A nanobody against the helical face of a Streptomyces DUF4111 protein

The surface covered by this nanobody is a largely helical face of a DUF4111 domain-containing protein from Streptomyces. Much of it consists of alanine, glycine and proline, interspersed with larger hydrophobic side chains and a few charged ones. Every effect on binding described here comes from a computational assessment of a modelled structure, and none from an experiment.

The target sequence is: MPAEDVARAVVAGVPGLLGELAEDTRNVLLTLARAWVTLDTGAVVPKGAAAGWALGRLPGEHRPALAHAREVYLGEAEENWGRVGPGRVADCAAYLAGRVRELAPGSG

The starting nanobody sequence is: QVQLQESGGGLVQAGGSLRLSCAASGSSFVIISAGWYRQAPGKEREFVAGIDLFGPTDYADSVKGRFTISRDNAKNTVYLQMNSLKPEDTAVYYCAVRVLNPETATVGPGDEYDYWGQGTQVTVSS

Backbone model:
Amino acid sequence: MPAEDVARAVVAGVPGLLGELAEDTRNVLLTLARAWVTLDTGAVVPKGAAAGWALGRLPGEHRPALAHAREVYLGEAEENWGRVGPGRVADCAAYLAGRVRELAPGSG
Amino acid sequence: QVQLQESGGGLVQAGGSLRLSCAASGSSFVIISAGWYRQAPGKEREFVAGIDLFGPTDYADSVKGRFTISRDNAKNTVYLQMNSLKPEDTAVYYCAVRVLNPETATVGPGDEYDYWGQGTQVTVSS
């Protein structure tokens, strides 16, 4: 587990990150995945590895958006969020943010 | 809570143009999708145009090629550019949005809009 100060800072940044969803979709999803693995395991890993870790733990309906983000980040696909769909993107972002918030110190 | 304020309506001659604006204000929110609807007196409300995070999604057949929906995320504003207006375009125009609340990380139901505006009158004279 990271220090409580670091965990609080990560969680405090989530609302601002979600505010960028439309303009910076790939980075928002990857950063949330990285936040999740960091808070869950204490390990700091590259965004591609973080996305891979999260993909193994996501419900199936949320995997397409994060998988696309990871593939684009790794240079394996052209970025096309229209093909994924805005609903899937929004639902995936909300789910990832929820996992991060659940790991906050003192979370209810 | 999010409030929507439409503006830009008015009286215009057939063949003219108007640009409607839908300004969203309120607590922390991200517009996931938005739409313009219209209702003429004695008629049912009808879909005009839709837009999501990634651009325009659809237009009613009656407005294709004449109307363009767009958005400015920095201003939290959705627009409807209305060209080549016809008397049958006369109606009250409403905007509606579906939002993500970044503070709670929650999204409204995918099959409905969360907030609706009060409407702006567009009147096209012959």

Residues are numbered sequentially along each chain, without an antibody numbering scheme. In CDR1, the binder's Val30 and Ile32 meet target Gly19 and Ala90, respectively. In CDR2, Asp52, Leu53 and Phe54 gather around target Pro86, while framework Asn73 forms a hydrogen bond with target Glu23. CDR3 covers target Pro15, Leu18 and Ala90 and makes a backbone hydrogen bond to target Arg101. Each design is made from, and compared with, the working design, meaning the best so far.

The first design carries D52L in CDR2 and ranks worse than the start. The binder's Asp52 rests against target Pro86, and leucine might seem a natural partner for that nonpolar ring, yet the variant has no reliably modelled pose. The position may need a polar side chain despite its nonpolar neighbour.

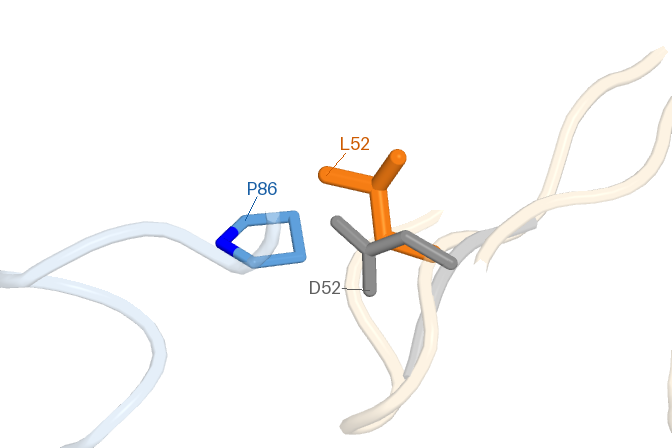
D52L is laid onto the earlier pose beside target Pro86, with the old side chain in gray, the new one in orange and the target in blue. Throughout, dashed lines are the polar contacts of just the one model drawn; some don't hold up in repeat predictions, and the text doesn't count them.

Pairing D52N with L100P is predicted to diminish binding. Asparagine removes the charge beside target Pro86, while proline replaces the CDR3 leucine that lies against target Leu18 and restricts the loop backbone. The complex cannot be placed with confidence, and either replacement could be responsible.

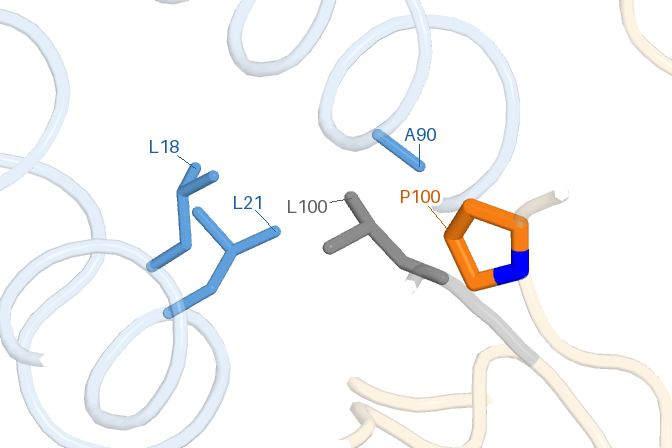
L100P is overlaid on the earlier pose near target Leu18, Leu21 and Ala90.

With L53F, predicted binding is essentially unchanged, and the replacement is not kept. Phenylalanine touches the same target residues as leucine: Leu21, Ala22 and Pro86. Nearby, binder Ile32 gains contact with target Pro86, while binder Phe54 loses target Val89. This patch appears to accommodate an aromatic ring without rewarding it.

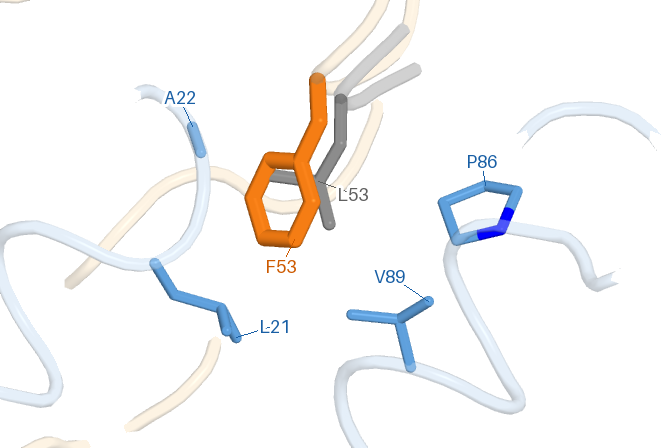
L53F is shown with target Leu21, Ala22, Pro86 and Val89.

The design combining I32L and A105Q ranks worse. Beforehand, binder Ile32 sits against target Ala90, and binder Ala105 grazes target Leu18, Ala94, Ala97, Gly98 and Arg101. Afterwards there is no dependable pose. Altered branching in CDR1 or a longer, polar side chain in CDR3 could disturb the fit, but the two effects are not separated.

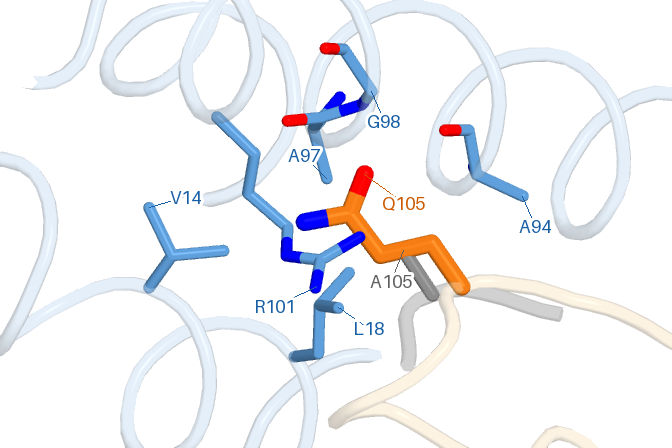
A105Q is laid onto the earlier pose among target Leu18, Ala94, Ala97, Gly98 and Arg101.

I32F, made alone, reduces predicted binding. The contact between binder Ile32 and target Ala90 gives way to an uncertain arrangement of the two proteins. An alanine lets its partner approach close to the helix backbone, so a rigid phenyl ring may be harder to seat here than the more compact isoleucine.

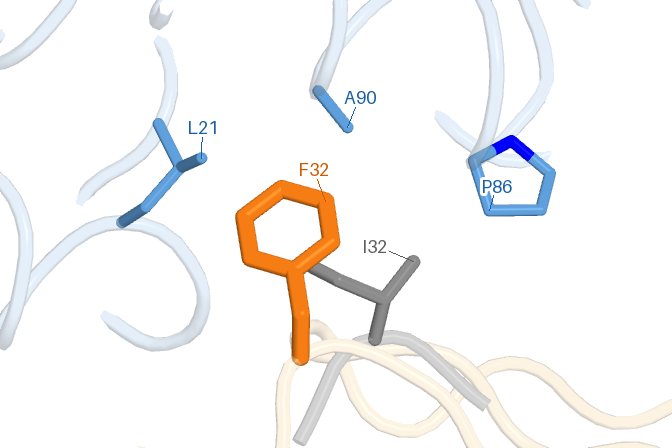
I32F is shown near target Leu21, Pro86 and Ala90.

Together, L53W and R98Y rank worse than the working design. Tryptophan adds considerable bulk where binder Leu53 meets target Leu21, Ala22 and Pro86. Tyrosine removes a positive charge from CDR3, where Arg98 lightly brushes target Gly87 and Asp91. No trustworthy pose emerges, and this pair alone cannot show which change matters.

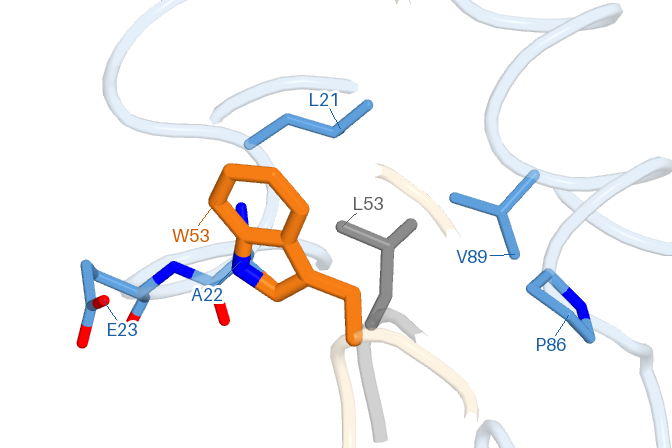
L53W is shown with target Leu21, Ala22, Glu23, Pro86 and Val89.

When L53W is combined with F54N, predicted binding is reduced. The binder's Phe54 lies against a hydrophobic group formed by target Trp81, Pro86 and Val89, which a small, polar asparagine would probably cover poorly. The variant's placement is unresolved, however, and crowding by the new tryptophan is also a possible cause.

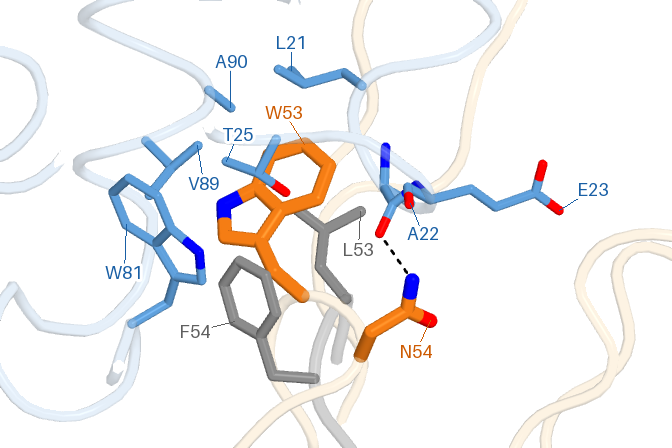
L53W and F54N are shown with target Leu21, Ala22, Thr25, Trp81 and Val89.

A design with R98D and T104Y in CDR3 ranks worse. The first replacement puts a negative charge near target Asp91, where repulsion is plausible. The second enlarges binder Thr104, which has a backbone hydrogen bond to target Arg101. Such a bond depends on the loop's position, which a bulky ring could shift. Without a credible pose, neither explanation can be singled out.

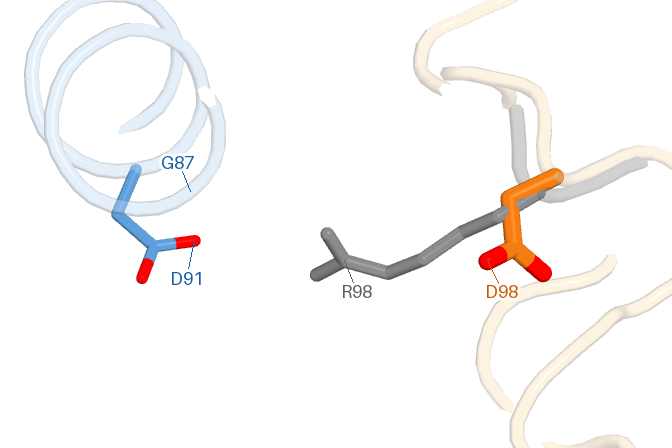
R98D is overlaid on the earlier pose beside target Gly87 and Asp91.

On its own, R98Y is predicted to diminish binding. Although binder Arg98 makes only glancing contact with target Gly87 and Asp91, the tyrosine variant has no well-defined pose. Arginine may attract the aspartate at a distance or help to shape CDR3. This replacement could also account for the earlier result of L53W with R98Y, leaving the effect of that tryptophan unknown.

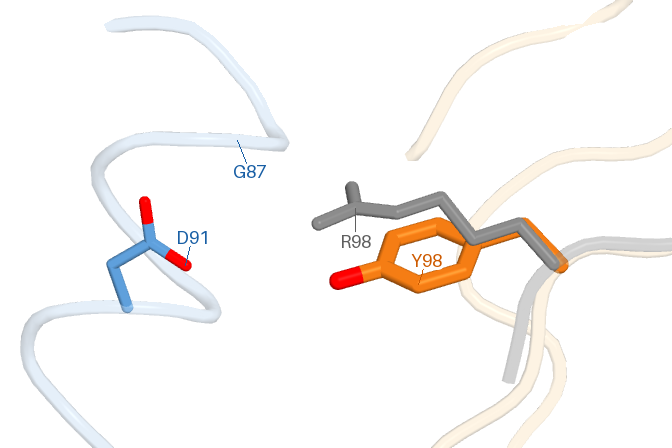
R98Y is laid onto the earlier pose near target Gly87 and Asp91.

With A105K, predicted binding is reduced. The methyl group of binder Ala105 lies just within reach of target Leu18 and the helical stretch from Ala94 to Arg101, whereas the lysine variant cannot be positioned reliably. A long side chain may lack room there, and its positive charge may be unwelcome near target Arg101.

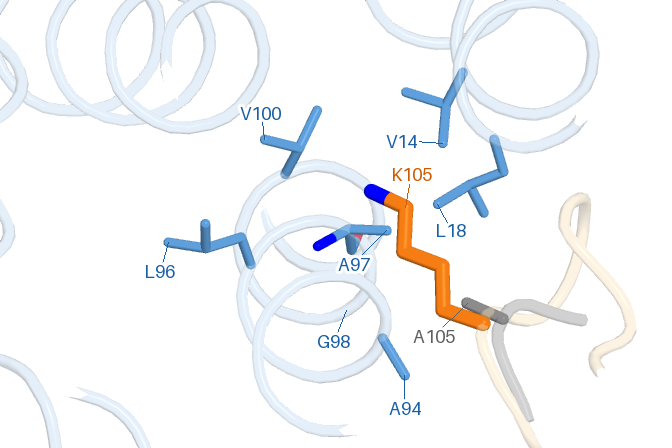
A105K is overlaid on the earlier pose among target Val14, Leu18, Ala94, Ala97 and Gly98.

The next design joins L100E with T104S and ranks worse. Glutamate brings a charge to the hydrophobic contact between binder Leu100 and target Leu18, and burying it would probably be costly. Serine removes a methyl group from the binder residue that has a backbone hydrogen bond to target Arg101. The glutamate is the more drastic change, but the pose is uncertain and neither replacement is tested alone.

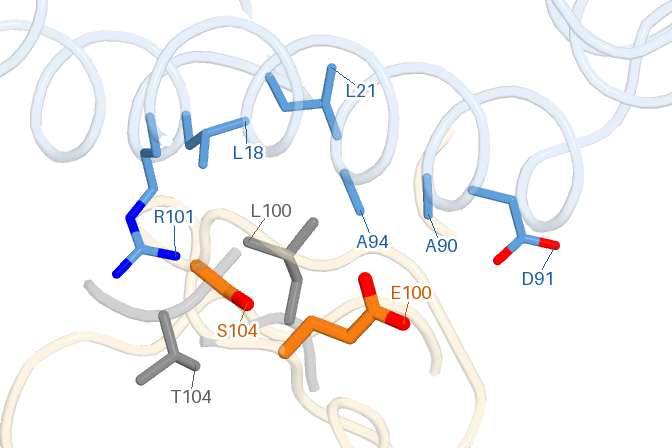
L100E and T104S are laid onto the earlier pose near target Leu18, Leu21, Ala90, Asp91, Ala94 and Arg101.

The CDR3 replacement P102V ranks far better and takes over from the starting sequence as the working design. Valine touches target Pro15 and Leu18, just as proline does, and binder Ile32 gains contact with target Pro86. These contacts hardly explain so large an effect. One possibility is that removing the proline ring frees the backbone, allowing the loop to settle more comfortably on the same surface.

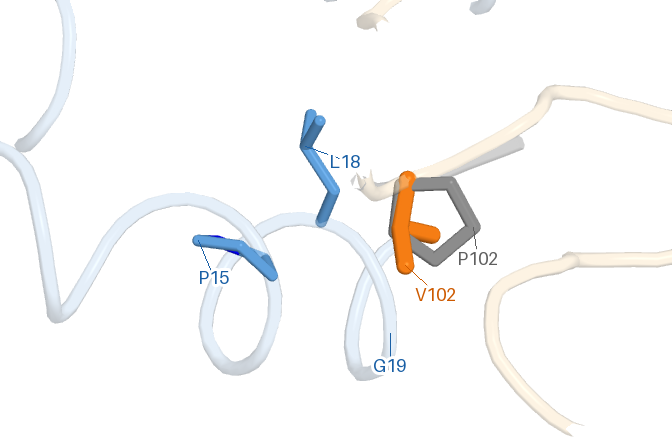
P102V is shown with target Pro15, Leu18 and Gly19.

Adding D52E leaves predicted binding about the same, so aspartate stays. The longer glutamate still rests against target Pro86, although binder Ile32 loses its contact with that proline. Set beside the poorer result with leucine, this suggests that polarity or negative charge matters more at binder position 52 than exact length.

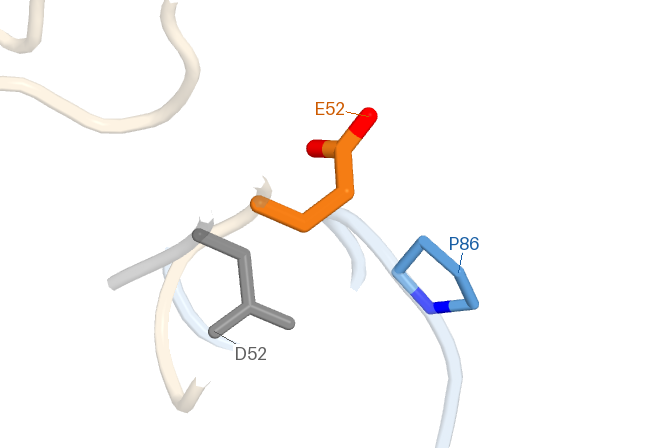
D52E is shown beside target Pro86.

V102T ranks level with the working design and is not adopted. Threonine has nearly the shape of valine and keeps the contacts with target Pro15 and Leu18. Elsewhere, binder Ile32, Leu53 and Val107 lose touch with target Pro86, Leu21 and Ala90, respectively, at no evident cost. The tolerance of a hydroxyl fits the idea that valine's advantage over proline comes from shape or backbone freedom more than from hydrophobicity.

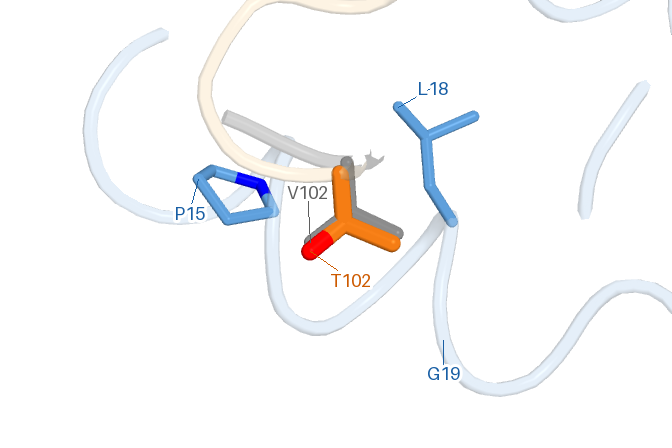
V102T is shown near target Pro15, Leu18 and Gly19.

V107P, further along CDR3, is predicted to diminish binding greatly. Binder Val107 lies against target Ala90, and with proline the complex has no convincing pose. The preceding design loses that same contact without penalty, so the likelier cause is proline's effect on the backbone, where it limits rotation and removes an amide hydrogen.

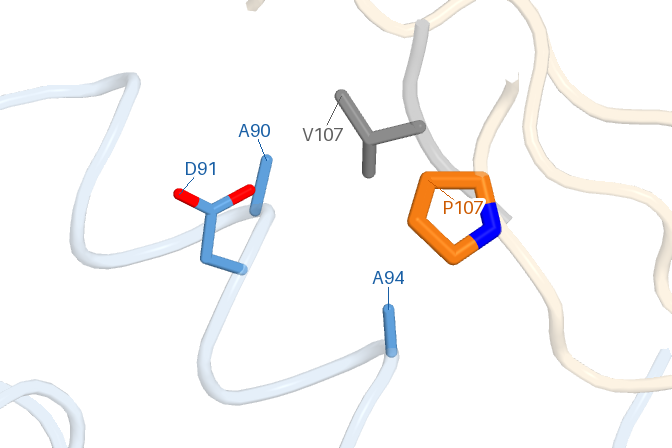
V107P is shown with target Ala90, Asp91 and Ala94.

With E103L, predicted binding is improved, and the replacement joins P102V in the working design. Glutamate and leucine both meet target Pro15, but leucine can cover the nonpolar ring without drawing a charge out of water, which plausibly explains the gain. It comes even though binder Ile32 and Phe54 lose contact with target Pro86, and binder Val107 with target Ala90.

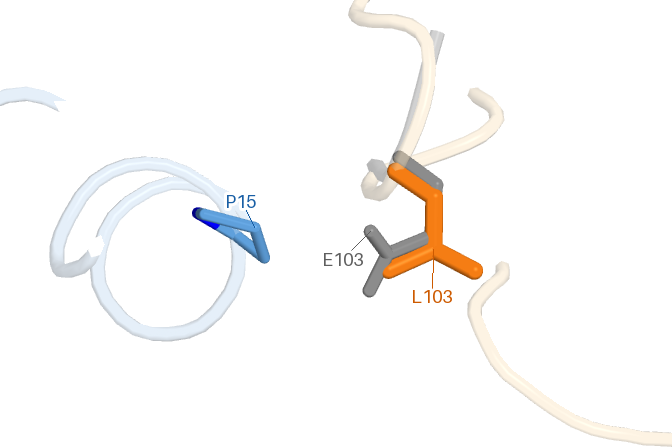
E103L is shown beside target Pro15.

Combining S33Y in CDR1 with P56G in CDR2 is predicted to boost binding, and both enter the working design. Binder Ser33 has no consistent contact with the target, whereas tyrosine reaches target Pro86. Binder Pro56 only skims target Gly82, and glycine makes no lasting contact. Binder Ile32 and Phe54 also return to target Pro86, and binder Asn73 regains its hydrogen bond to target Glu23. Aromatic rings often pair well with proline, but a more flexible CDR2 could contribute too, so the credit belongs to the pair.

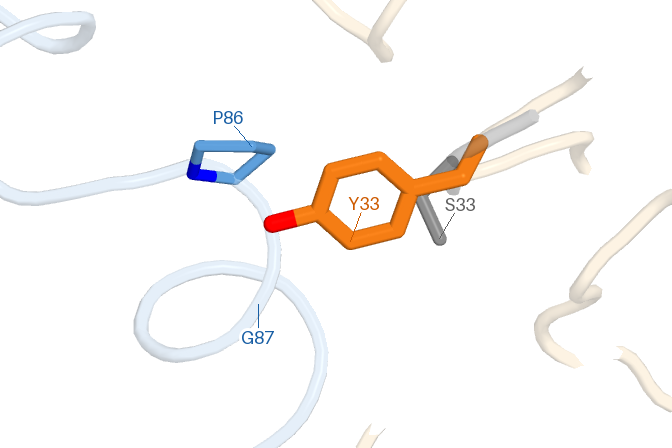
S33Y is shown with target Pro86 and Gly87.

A design carrying L53P ranks far worse and is set aside. In the working design, binder Leu53 touches target Leu21 and Ala22; proline keeps Ala22 but exchanges Leu21 for Pro86. Binder Phe54 gains target Gly82, while the distant binder Ala105 loses target Ala97. Proline may be too short to reach Leu21, as leucine and phenylalanine can, and may also reshape CDR2 enough to shift the nanobody.

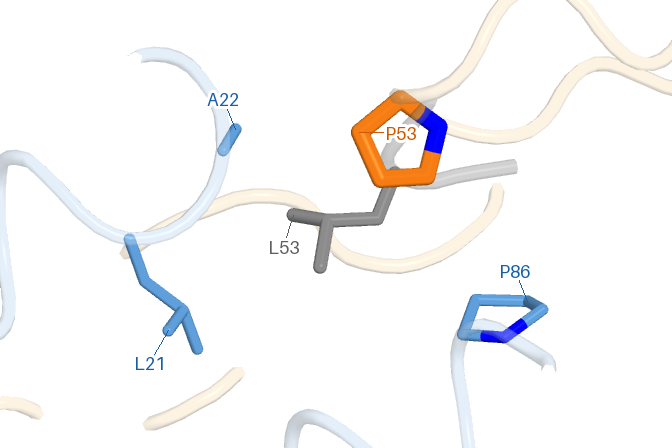
L53P is shown with target Leu21, Ala22 and Pro86.

The best design overall carries S33Y, P56G, P102V and E103L. It ranks far better than the start, and its interface is modelled with confidence.

Its sequence is: QVQLQESGGGLVQAGGSLRLSCAASGSSFVIIYAGWYRQAPGKEREFVAGIDLFGGTDYADSVKGRFTISRDNAKNTVYLQMNSLKPEDTAVYYCAVRVLNVLTATVGPGDEYDYWGQGTQVTVSS

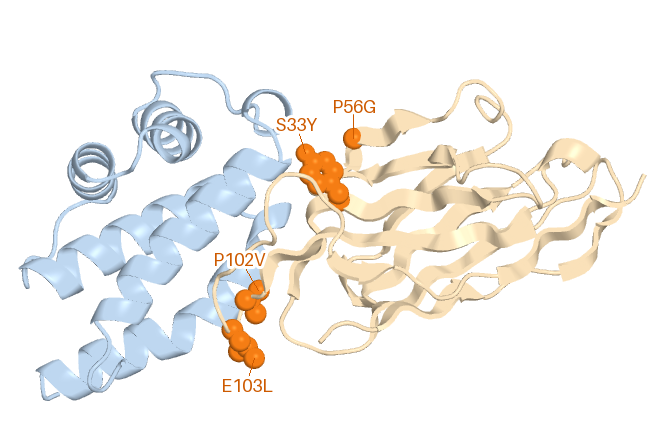
The whole final complex has the target in pale blue and the binder in pale orange, with the side chains that differ from the start as orange spheres.

Against this target, the predictions favor a binder that covers two nonpolar patches. At target Pro15 and Leu18, they favor a small branched side chain, valine or threonine, at binder position 102 and leucine over glutamate at 103, with Leu100 alongside. Around target Pro86, they favor the binder cluster of Ile32, Tyr33, an acidic residue at 52 and Phe54, with the tyrosine supported only in company with Gly56. Leucine or phenylalanine at binder position 53 extends this cluster to target Leu21 and Ala22. Hydrogen bonds complete the modelled interface, linking binder Asn73 to target Glu23 and the backbone at binder positions 103 and 104 to target Arg101.

The predictions also favor keeping the binder's Arg98 near target Asp91 and its small Ala105 against target Ala97. They disfavor phenylalanine at binder position 32, leucine at 52, tyrosine at 98 and lysine at 105. Their strongest objection is to proline at 53, 102 or 107, each of which ranks far worse than the leucine or valine that holds the position in the best design.